Designing a minibinder for a DUF2267 protein

Target, a DUF2267 domain-containing protein from Chloroflexota: MTQTNATDLTDYYTTIRELGKLRTNKHAERWSEATLHTLALNLDRGTKQKLANALPEVLSAQLKRKFWLLHFRDKSLTCNEFQKITARRAGNTDESFARYPVIATFHGLKSFINDSLNDDVANTLSPELSQMWQDA

Starting binder, 92 residues: QTLIEQKFAEALEVLKRFGYDEESFNEAKGNALDFGASIEEVAAQFSLVSTEARRLYAQGYSNLEVLRRLKRYLEAAGRPAADLEFIDRKIQ

The two are predicted to dock like this:
Amino acid sequence: MTQTNATDLTDYYTTIRELGKLRTNKHAERWSEATLHTLALNLDRGTKQKLANALPEVLSAQLKRKFWLLHFRDKSLTCNEFQKITARRAGNTDESFARYPVIATFHGLKSFINDSLNDDVANTLSPELSQMWQDA
Amino acid sequence: QTLIEQKFAEALEVLKRFGYDEESFNEAKGNALDFGASIEEVAAQFSLVSTEARRLYAQGYSNLEVLRRLKRYLEAAGRPAADLEFIDRKIQ
């Protein structure tokens, strides 16, 4: 629980910018937020809550999406579908490019979580997304 | 039966016609509550969808046309594309 750590996310966003082939940390912020929103559609309730509790407040809030409550987990979601949805949320139409910042975001999120939660996330995702998460 | 229970029952009926099962409905409802939405807020948003869908069904539209018209209704109300994924999944 980090009450004053807006600057602690600088390293997280810098990592995403570099690994995600993005030009600026502002782009990394947008892609991180888009990826978290899309990930929230694909976690079971228990895993989503554990992840929200483990993440810094800014990222936790992005995972929680309170203002629209009608979303359903898709247990068969493919990586290409995840990338397409995420690109749309990031304001981009290039779903192939989305692979880079998505993987970068998964990598960055792992820095906040223990091995047990990492496994829980892998186990709740569709087979394709689970492999992408594990490889990130 | 309370008003909130009636709203969830109507929403479940509509969402089942869209192709969602009761387990998926209960998961979506519980997920919203887990993140701090009040039961009144959840019921209101589910009811927004079910009320419009029921109106469209009453006009004789097919499931596919209800989904398409509901999507346009929510877009006109300002919902971003990401919020409409639950409809898009069922149109295809």
């Amino acid at each position: 629980m980090t009450q004053t750590n807006a600057t602690d996310l600088t390293d997280y966003y810098t990592t995403i910018r570099e690994l995600g082939k993005l030009r600026t940390n502002k782009h990394a912020e947008r892609w991180s937020e888009a990826t978290l929103h899309t990930l929230a559609l694909n976690l079971d309730r228990g895993t989503k809550q554990k992840l929200a509790n483990a993440l810094p407040e800014v990222l936790s809030a992005q995972l929680k999406r309170k203002f629209w409550l009608l979303h359903f987990r898709d247990k068969s979601l493919t990586c290409n579908e995840f990338q397409k949805i995420t690109a749309r949320r990031a304001g981009n139409t290039d779903e192939s490019f989305a692979r880079y910042p998505v993987i970068a975001t998964f990598h960055g999120l792992k820095s906040f979580i223990n091995d047990s939660l990492n496994d829980d996330v892998a186990n709740t995702l569709s087979p394709e997304l689970s492999q992408m998460w594990q490889d990130a | 039966q309370t008003l909130i229970e009636q709203k969830f029952a109507e929403a479940l009926e509509v969402l089942k016609r869209f192709g969602y099962d009761e387990e998926s409905f209960n998961e979506a409802k519980g997920n919203a509550l887990d993140f701090g939405a009040s039961i009144e807020e959840v019921a209101a948003q589910f009811s927004l969808v079910s009320t419009e869908a029921r109106r469209l069904y009453a006009q004789g539209y097919s499931n596919l046309e209800v989904l398409r018209r509901l999507k346009r209704y929510l877009e006109a109300a300002g919902r971003p594309a990401a919020d409409l994924e639950f409809i898009d999944r069922k149109i295809q």

The site centres on a target loop bearing hydrophobic W68, L69, L70 and F72, along with H71 and acidic D74. Target helices add basic residues, including R45, K48 and R89. All structures and binding outcomes here are model predictions, not experimental findings.

Each mutant is built on the current lead, the best design so far, and compared with it. Below, residues belong to the binder unless marked as the target's.

1. Problem: D83 lies in helix 5 of the starting design, which has no reliable bound pose. How is predicted binding affected by D83M? Solution: Positively, and this mutant becomes the current lead. M83 rests against target W68, whose indole ring probably suits a flexible, uncharged chain better than a short carboxylate.

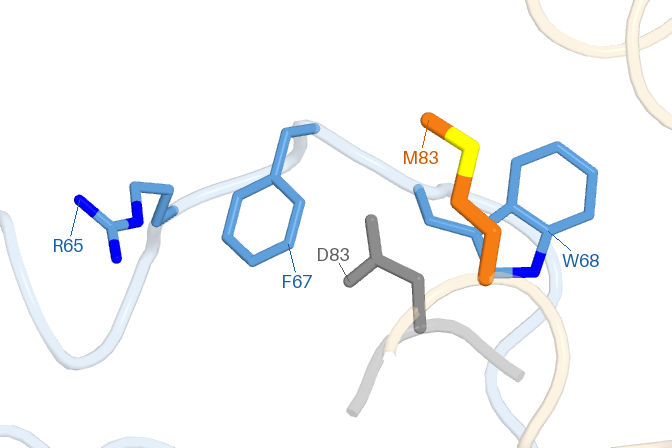
D83M beside target R65, F67 and W68, with the old side chain gray, the new one orange and target residues blue. These views use one predicted model apiece and draw its polar contacts as dashes; only those that persist from model to model count as bonds in the text.

2. Problem: N31, in helix 2, lies against target R45. What is N31D likely to do to binding? Solution: Likely nothing, by prediction, so the lead stays. D31 keeps that contact and adds a salt bridge to target K48, while other contacts rearrange. An exposed ion pair may barely repay the cost of shedding water.

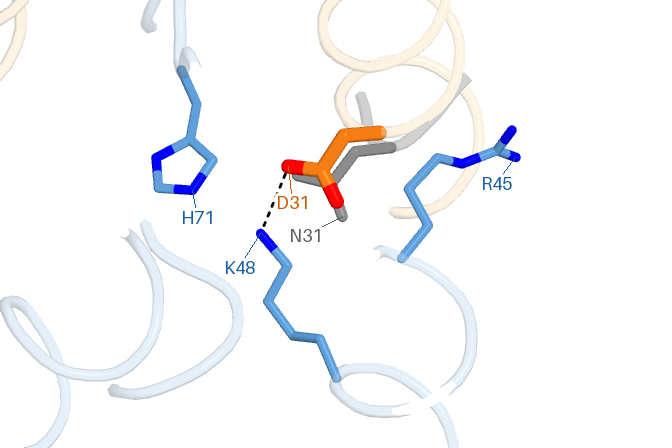
N31D with target R45, K48 and H71.

3. Problem: F25 (helix 2) grazes target F72, N31 meets target R45, and L48 (helix 3) has no lasting target contact. Will the target be bound less tightly after F25I, N31D and L48M? Solution: No, about equally tightly in the model, and the lead stays. I25 still grazes target F72, D31 pairs with target K48 and M48 reaches target W68. Extra contacts need not bring a net gain.

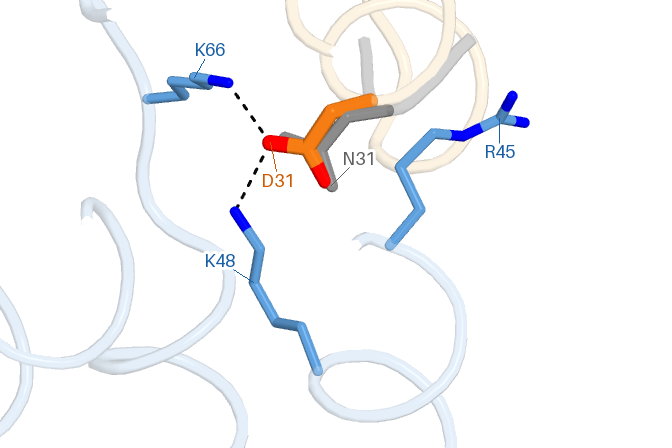
N31D with target R45, K48 and K66.

4. Problem: Loop residue Y20 touches target F72, N31 meets target R45, and F86 (helix 5) nestles among target W68, L70 and F72. Is the Y20F, N31E, F86L mutant predicted to bind better, worse or the same? Solution: Worse, and it is dropped. No reliable pose remains. Losing the F86 ring may loosen the hydrophobic cluster, but this mutant cannot separate the three effects.

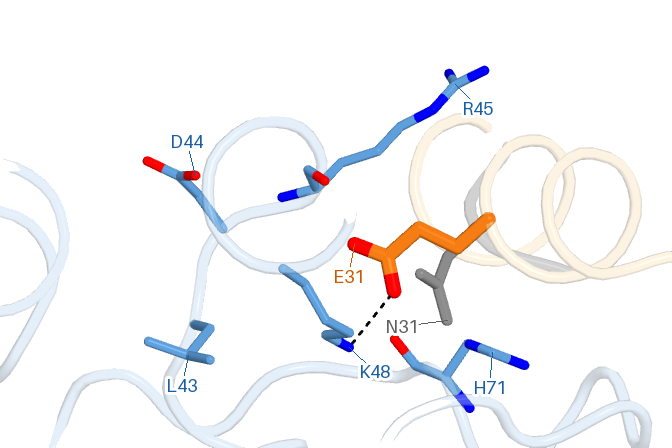
N31E with target R45, K48 and H71.

5. Problem: E41 and V42 (helix 3) skim target L69, and F86 sits in the hydrophobic cluster. R89 (helix 5) touches target F72 and D74, hydrogen-bonding to the former's backbone. What do E41V, V42I, F86V and R89Y do to binding? Solution: They greatly weaken predicted binding and are discarded. The binder cannot be placed with confidence, plausibly because helix 5 loses both its phenyl ring and its arginine hydrogen bond.

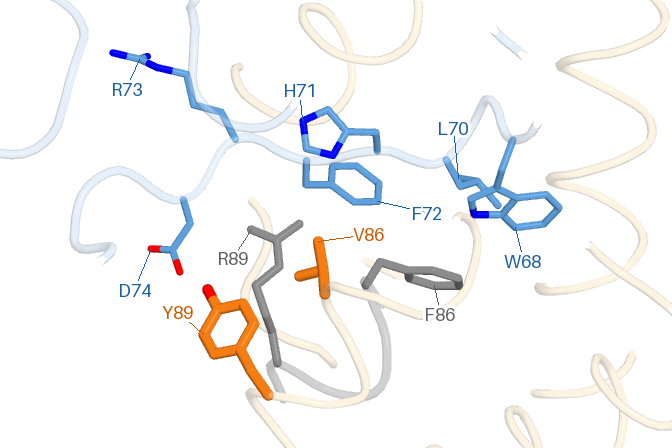
R89Y and F86V, laid onto the earlier design's pose, with target W68, L70, F72 and D74.

6. Problem: M83 rests against target W68. How is predicted binding affected by M83Q? Solution: Negatively, so methionine stays. The pose becomes uncertain. Glutamine is similar in length but polar, suggesting that this particular lead relies on hydrophobic contact here.

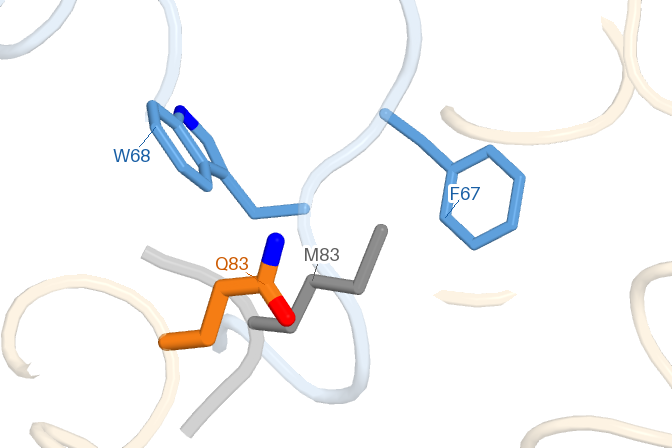
M83Q with target F67 and W68.

7. Problem: Y20 touches target F72, G30 (helix 2) grazes target R45, L48 has no steady partner, and M83 meets target W68. What are Y20F, G30E, L48E and M83F likely to do to binding? Solution: Likely diminish it sharply, the model predicts, and the lead stays. No dependable pose emerges. A rigid ring at 83 or a charge at 48 may fit poorly, though neither is isolated here.

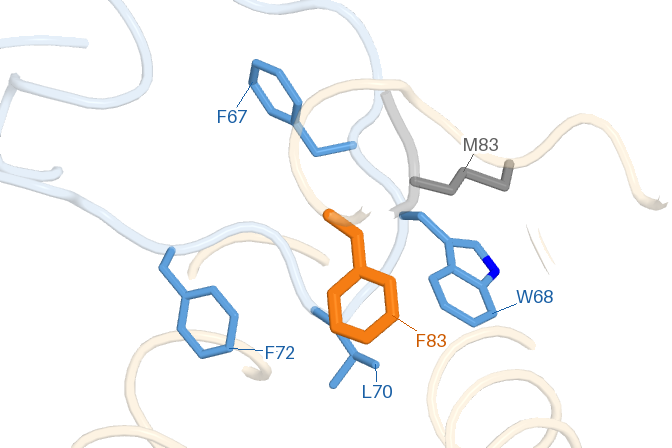
M83F with target F67, W68, L70 and F72.

8. Problem: N31 meets target R45, F35 (helix 2) lies against target K48, Q49 and K64, and M83 touches target W68. Will the target be bound less tightly after N31D, F35D and M83Q? Solution: No, more tightly by prediction, and all three enter the lead. Both aspartates form salt bridges with target K48, and D35 hydrogen-bonds to target Q49 and the target R65 backbone. Q83 touches target W68 and hydrogen-bonds to it through its own backbone. Since N31D alone is neutral and M83Q alone harmful, F35D probably drives the gain by complementing this basic patch, perhaps with their cooperation.

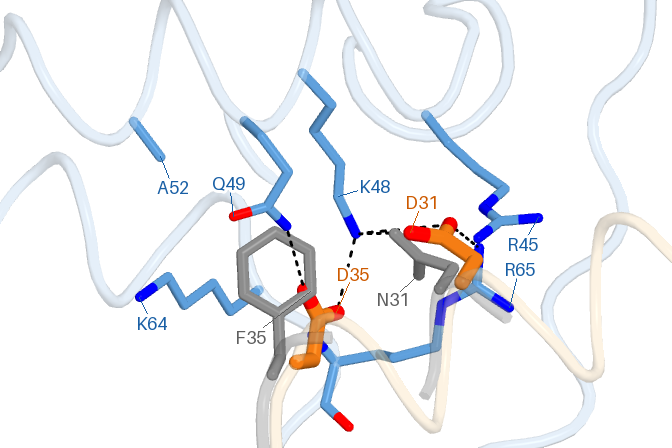
F35D and N31D with target R45, K48, Q49, K64 and R65.

9. Problem: E23 (helix 2) grazes target K75, while D31 engages target R45 and K48. In helix 3, E41 skims target L69 and F46 meets target L70. Is the E23I, D31S, E41T, F46L mutant predicted to bind better, worse or the same? Solution: Worse, so it is dropped. L46 touches target L69 and L70, but I23 has no steady contact and S31 offers target K48 only a hydrogen bond. The lost salt bridge is one plausible cause.

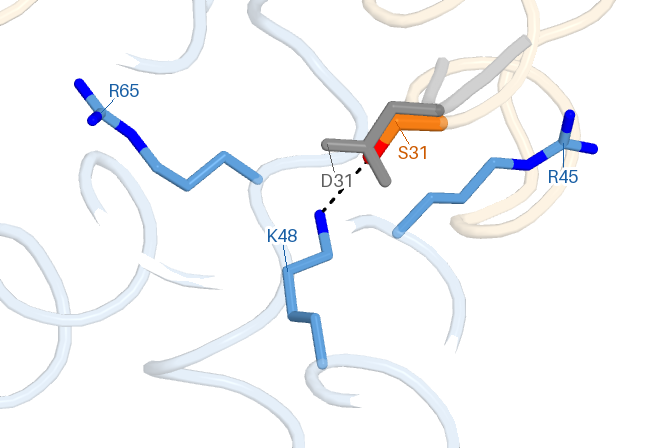
D31S with target R45, K48 and R65.

10. Problem: G30 only brushes target R45. What does G30Y do to binding? Solution: It weakens predicted binding, and the lead stays. The tyrosine lies against target R45, ordinarily a reasonable pairing, so the contacts do not explain the loss.

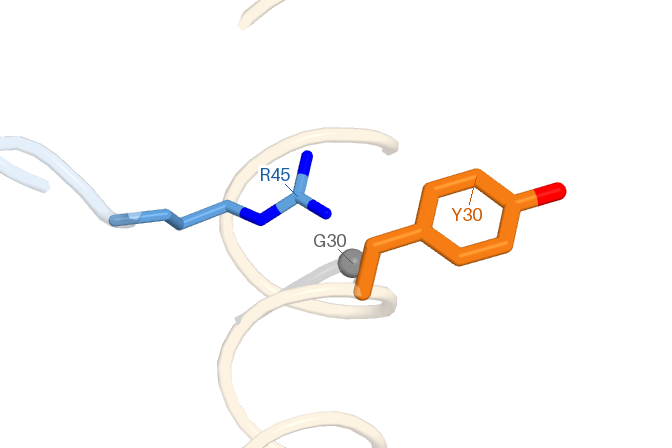
G30Y with target R45.

11. Problem: Q83 touches target W68 and makes a backbone hydrogen bond to it. How is predicted binding affected by Q83F? Solution: Very negatively, so glutamine stays. No reliable pose survives. Methionine and glutamine each serve here in some setting, suggesting that a bulky, rigid ring is the wrong shape.

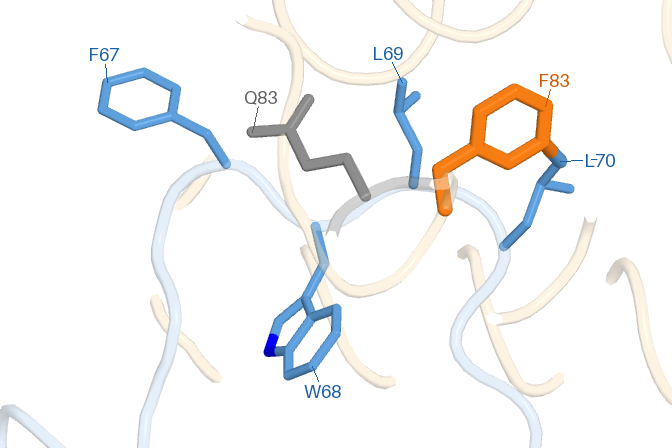
Q83F with target F67, W68, L69 and L70.

12. Problem: F86 contacts target W68, L70 and F72. What is F86L alone likely to do to binding? Solution: Likely diminish it, by prediction, and phenylalanine stays. The binder shifts, with L86 meeting target L41 instead. Although some contacts form elsewhere, F46 and V49 lose target L70, and R89 loses its bond to the target F72 backbone. The broad ring apparently holds the binder in register with the loop.

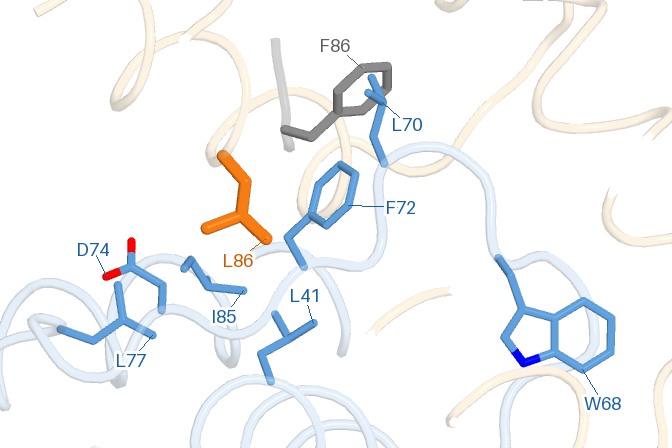
F86L with target L41, W68, L70 and F72.

13. Problem: Binder R89 hydrogen-bonds to the backbone of target F72 and R73 and forms a salt bridge with target D74. Will the target be bound less tightly after R89I? Solution: Yes, far less tightly in the model, so the lead stays. I89 touches target I85, and binder E85 pairs with target R89. These seemingly cannot replace arginine's polar network, which isoleucine has no means to form.

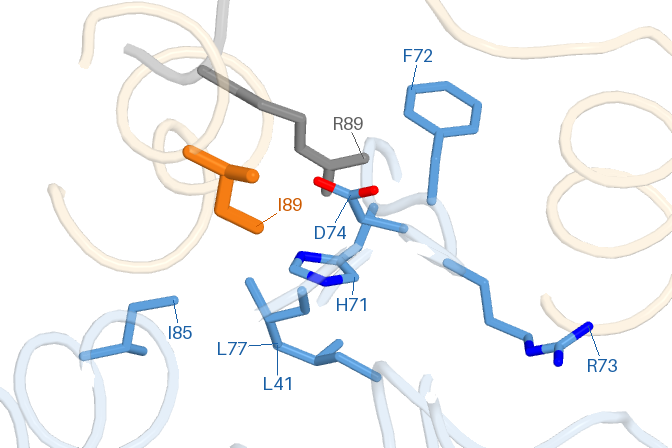
R89I with target F72, R73, D74 and I85.

14. Problem: Binder R89 again grips the target's loop backbone and D74. Is the R89E mutant predicted to bind better, worse or the same? Solution: Worse, and arginine stays. E89 finds no steady partner, though binder E85 again pairs with target R89. Losing the polar network probably matters more than charge repulsion, since neutral isoleucine also fares badly.

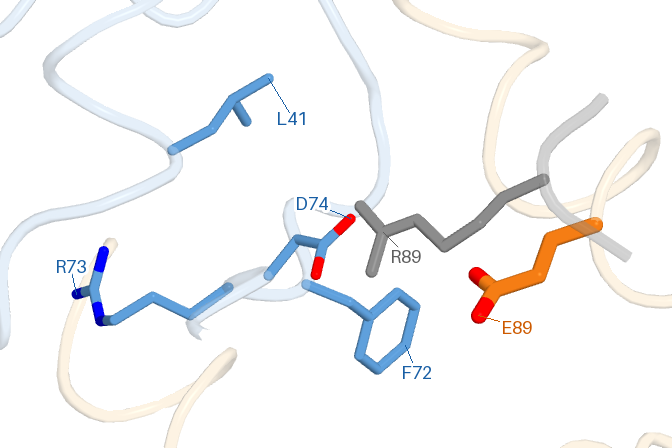
R89E with target L41, F72, R73 and D74.

15. Problem: S24 (helix 2), G30 and A82 (helix 5) graze target F72, R45 and R89, respectively, while loop residue R79 lies against target W68. What do S24E, G30Y, R79Y and A82E do to binding? Solution: They strengthen predicted binding, and all four enter the lead. E82 touches target W68 and forms a salt bridge with target R89, Y79 meets target L69, and E24 skims target F72. Y30 rests on target R45, which gains a salt bridge from E27. Better charge matching may help, but no single mutation can be credited, and G30Y alone is harmful.

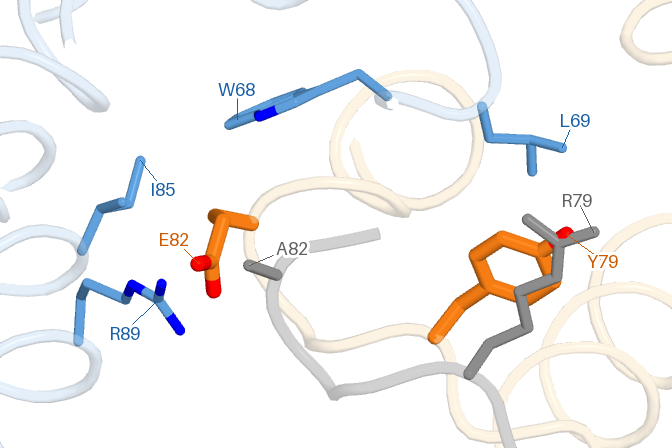
A82E and R79Y with target W68, L69, I85 and R89.

16. Problem: E27 (helix 2) pairs with target R45, F46 meets target L70, and Y79 meets target L69. Q83 touches target W68 and bonds to the target L69 backbone. How is predicted binding affected by E27W, F46M, Y79M and Q83M? Solution: It isn't, really, and the lead stays. In a shifted pose, W27 spreads over target L41, R45, F72 and R73, M46 keeps target L70, and M79 and M83 meet target W68. New packing may simply offset lost polar contacts.

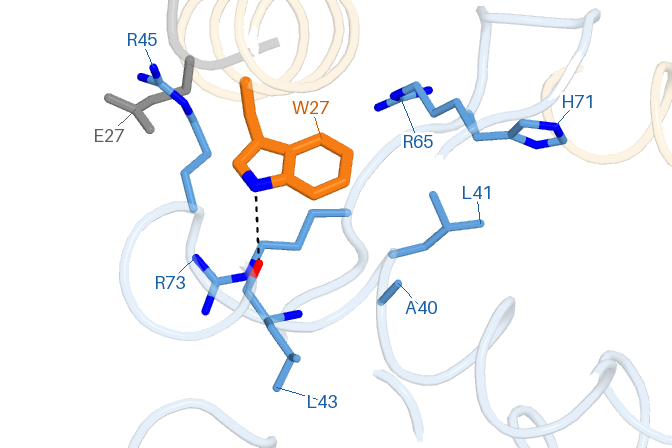
E27W with target L41, L43, R45 and R73.

17. Problem: Q45 (helix 3) and Q83 hydrogen-bond to the backbone of target W68 and L69, respectively, and F86 contacts target L69, L70 and F72. What are Q45M, Q83K and F86L likely to do to binding? Solution: Likely diminish it greatly, by prediction, so none is kept. The pose becomes unreliable. F86L is harmful alone, and removing both amides that hold the loop's backbone may compound the damage.

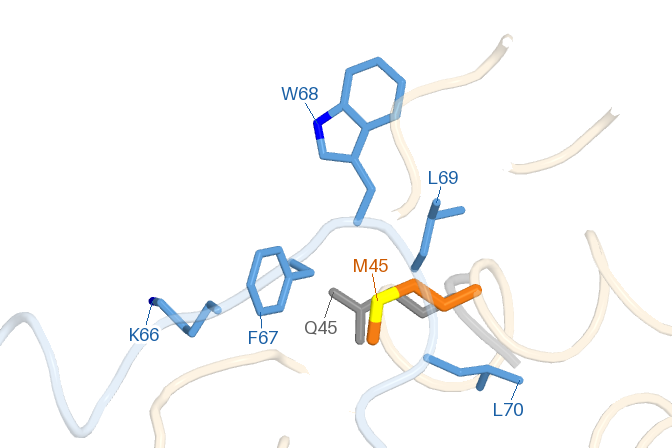
Q45M with target F67, W68, L69 and L70.

18. Problem: E27 pairs with target R45, L48 and L84 (helix 5) brush target L69, and E85 lies against the like-charged target D74. Will the target be bound less tightly after E27Y, L48P, L84H and E85K? Solution: Yes, far less tightly in the model, and the lead stays. K85 forms salt bridges with target D74 and E81, while Y27 trades its ion pair for packing and a bond to the target L43 backbone. Q45 loses its bond to target W68, and F86 loses target L69. Proline may distort helix 3, though its effect is not isolated.

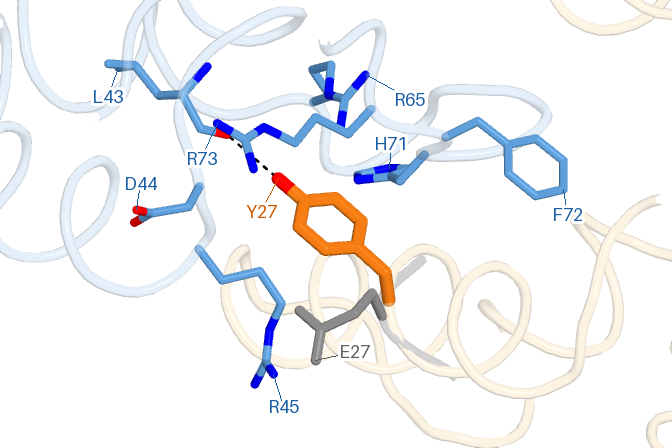
E27Y with target L43, D44, R45 and R73.

19. Problem: K7, in helix 1, makes no lasting target contact. Is the K7R mutant predicted to bind better, worse or the same? Solution: Better, and it becomes the current lead. R7 has no steady target partner either, so the contacts leave this gain unexplained.

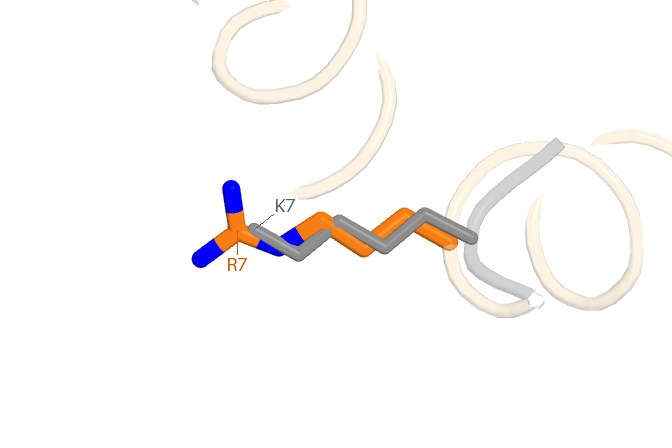
K7R, with no target residue close enough to draw.

The best design overall carries K7R, S24E, G30Y, N31D, F35D, R79Y, A82E and D83Q. It has a confidently modelled interface and is predicted to bind far better than the start.

Final binder: QTLIEQRFAEALEVLKRFGYDEEEFNEAKYDALDDGASIEEVAAQFSLVSTEARRLYAQGYSNLEVLRRLKRYLEAAGYPAEQLEFIDRKIQ

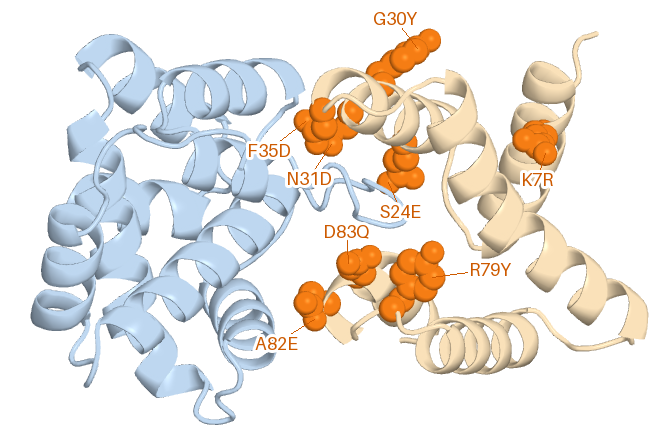
The final complex, with the target pale blue, the binder pale orange and side chains that differ from the start as orange spheres.

The predictions favor a hydrophobic surface around the target's loop. Phenylalanine at 86 is central, contacting target L69, L70 and F72, with support from Y20, F46, V49 and Y79. Position 89 wants arginine, which reaches the loop's backbone and target D74. Position 83 suits a flexible, uncharged chain beside target W68: methionine, or glutamine once D31 and D35 are present.

Around this core, the predictions favor acids facing the target's basic residues: D31 and D35 at target K48, E27 and D34 at target R45, and E82 at target R89, although the gains come only from combined mutations. They disfavor shrinking F86, replacing binder R89, placing phenylalanine at 83 and, less certainly, putting proline in helix 3.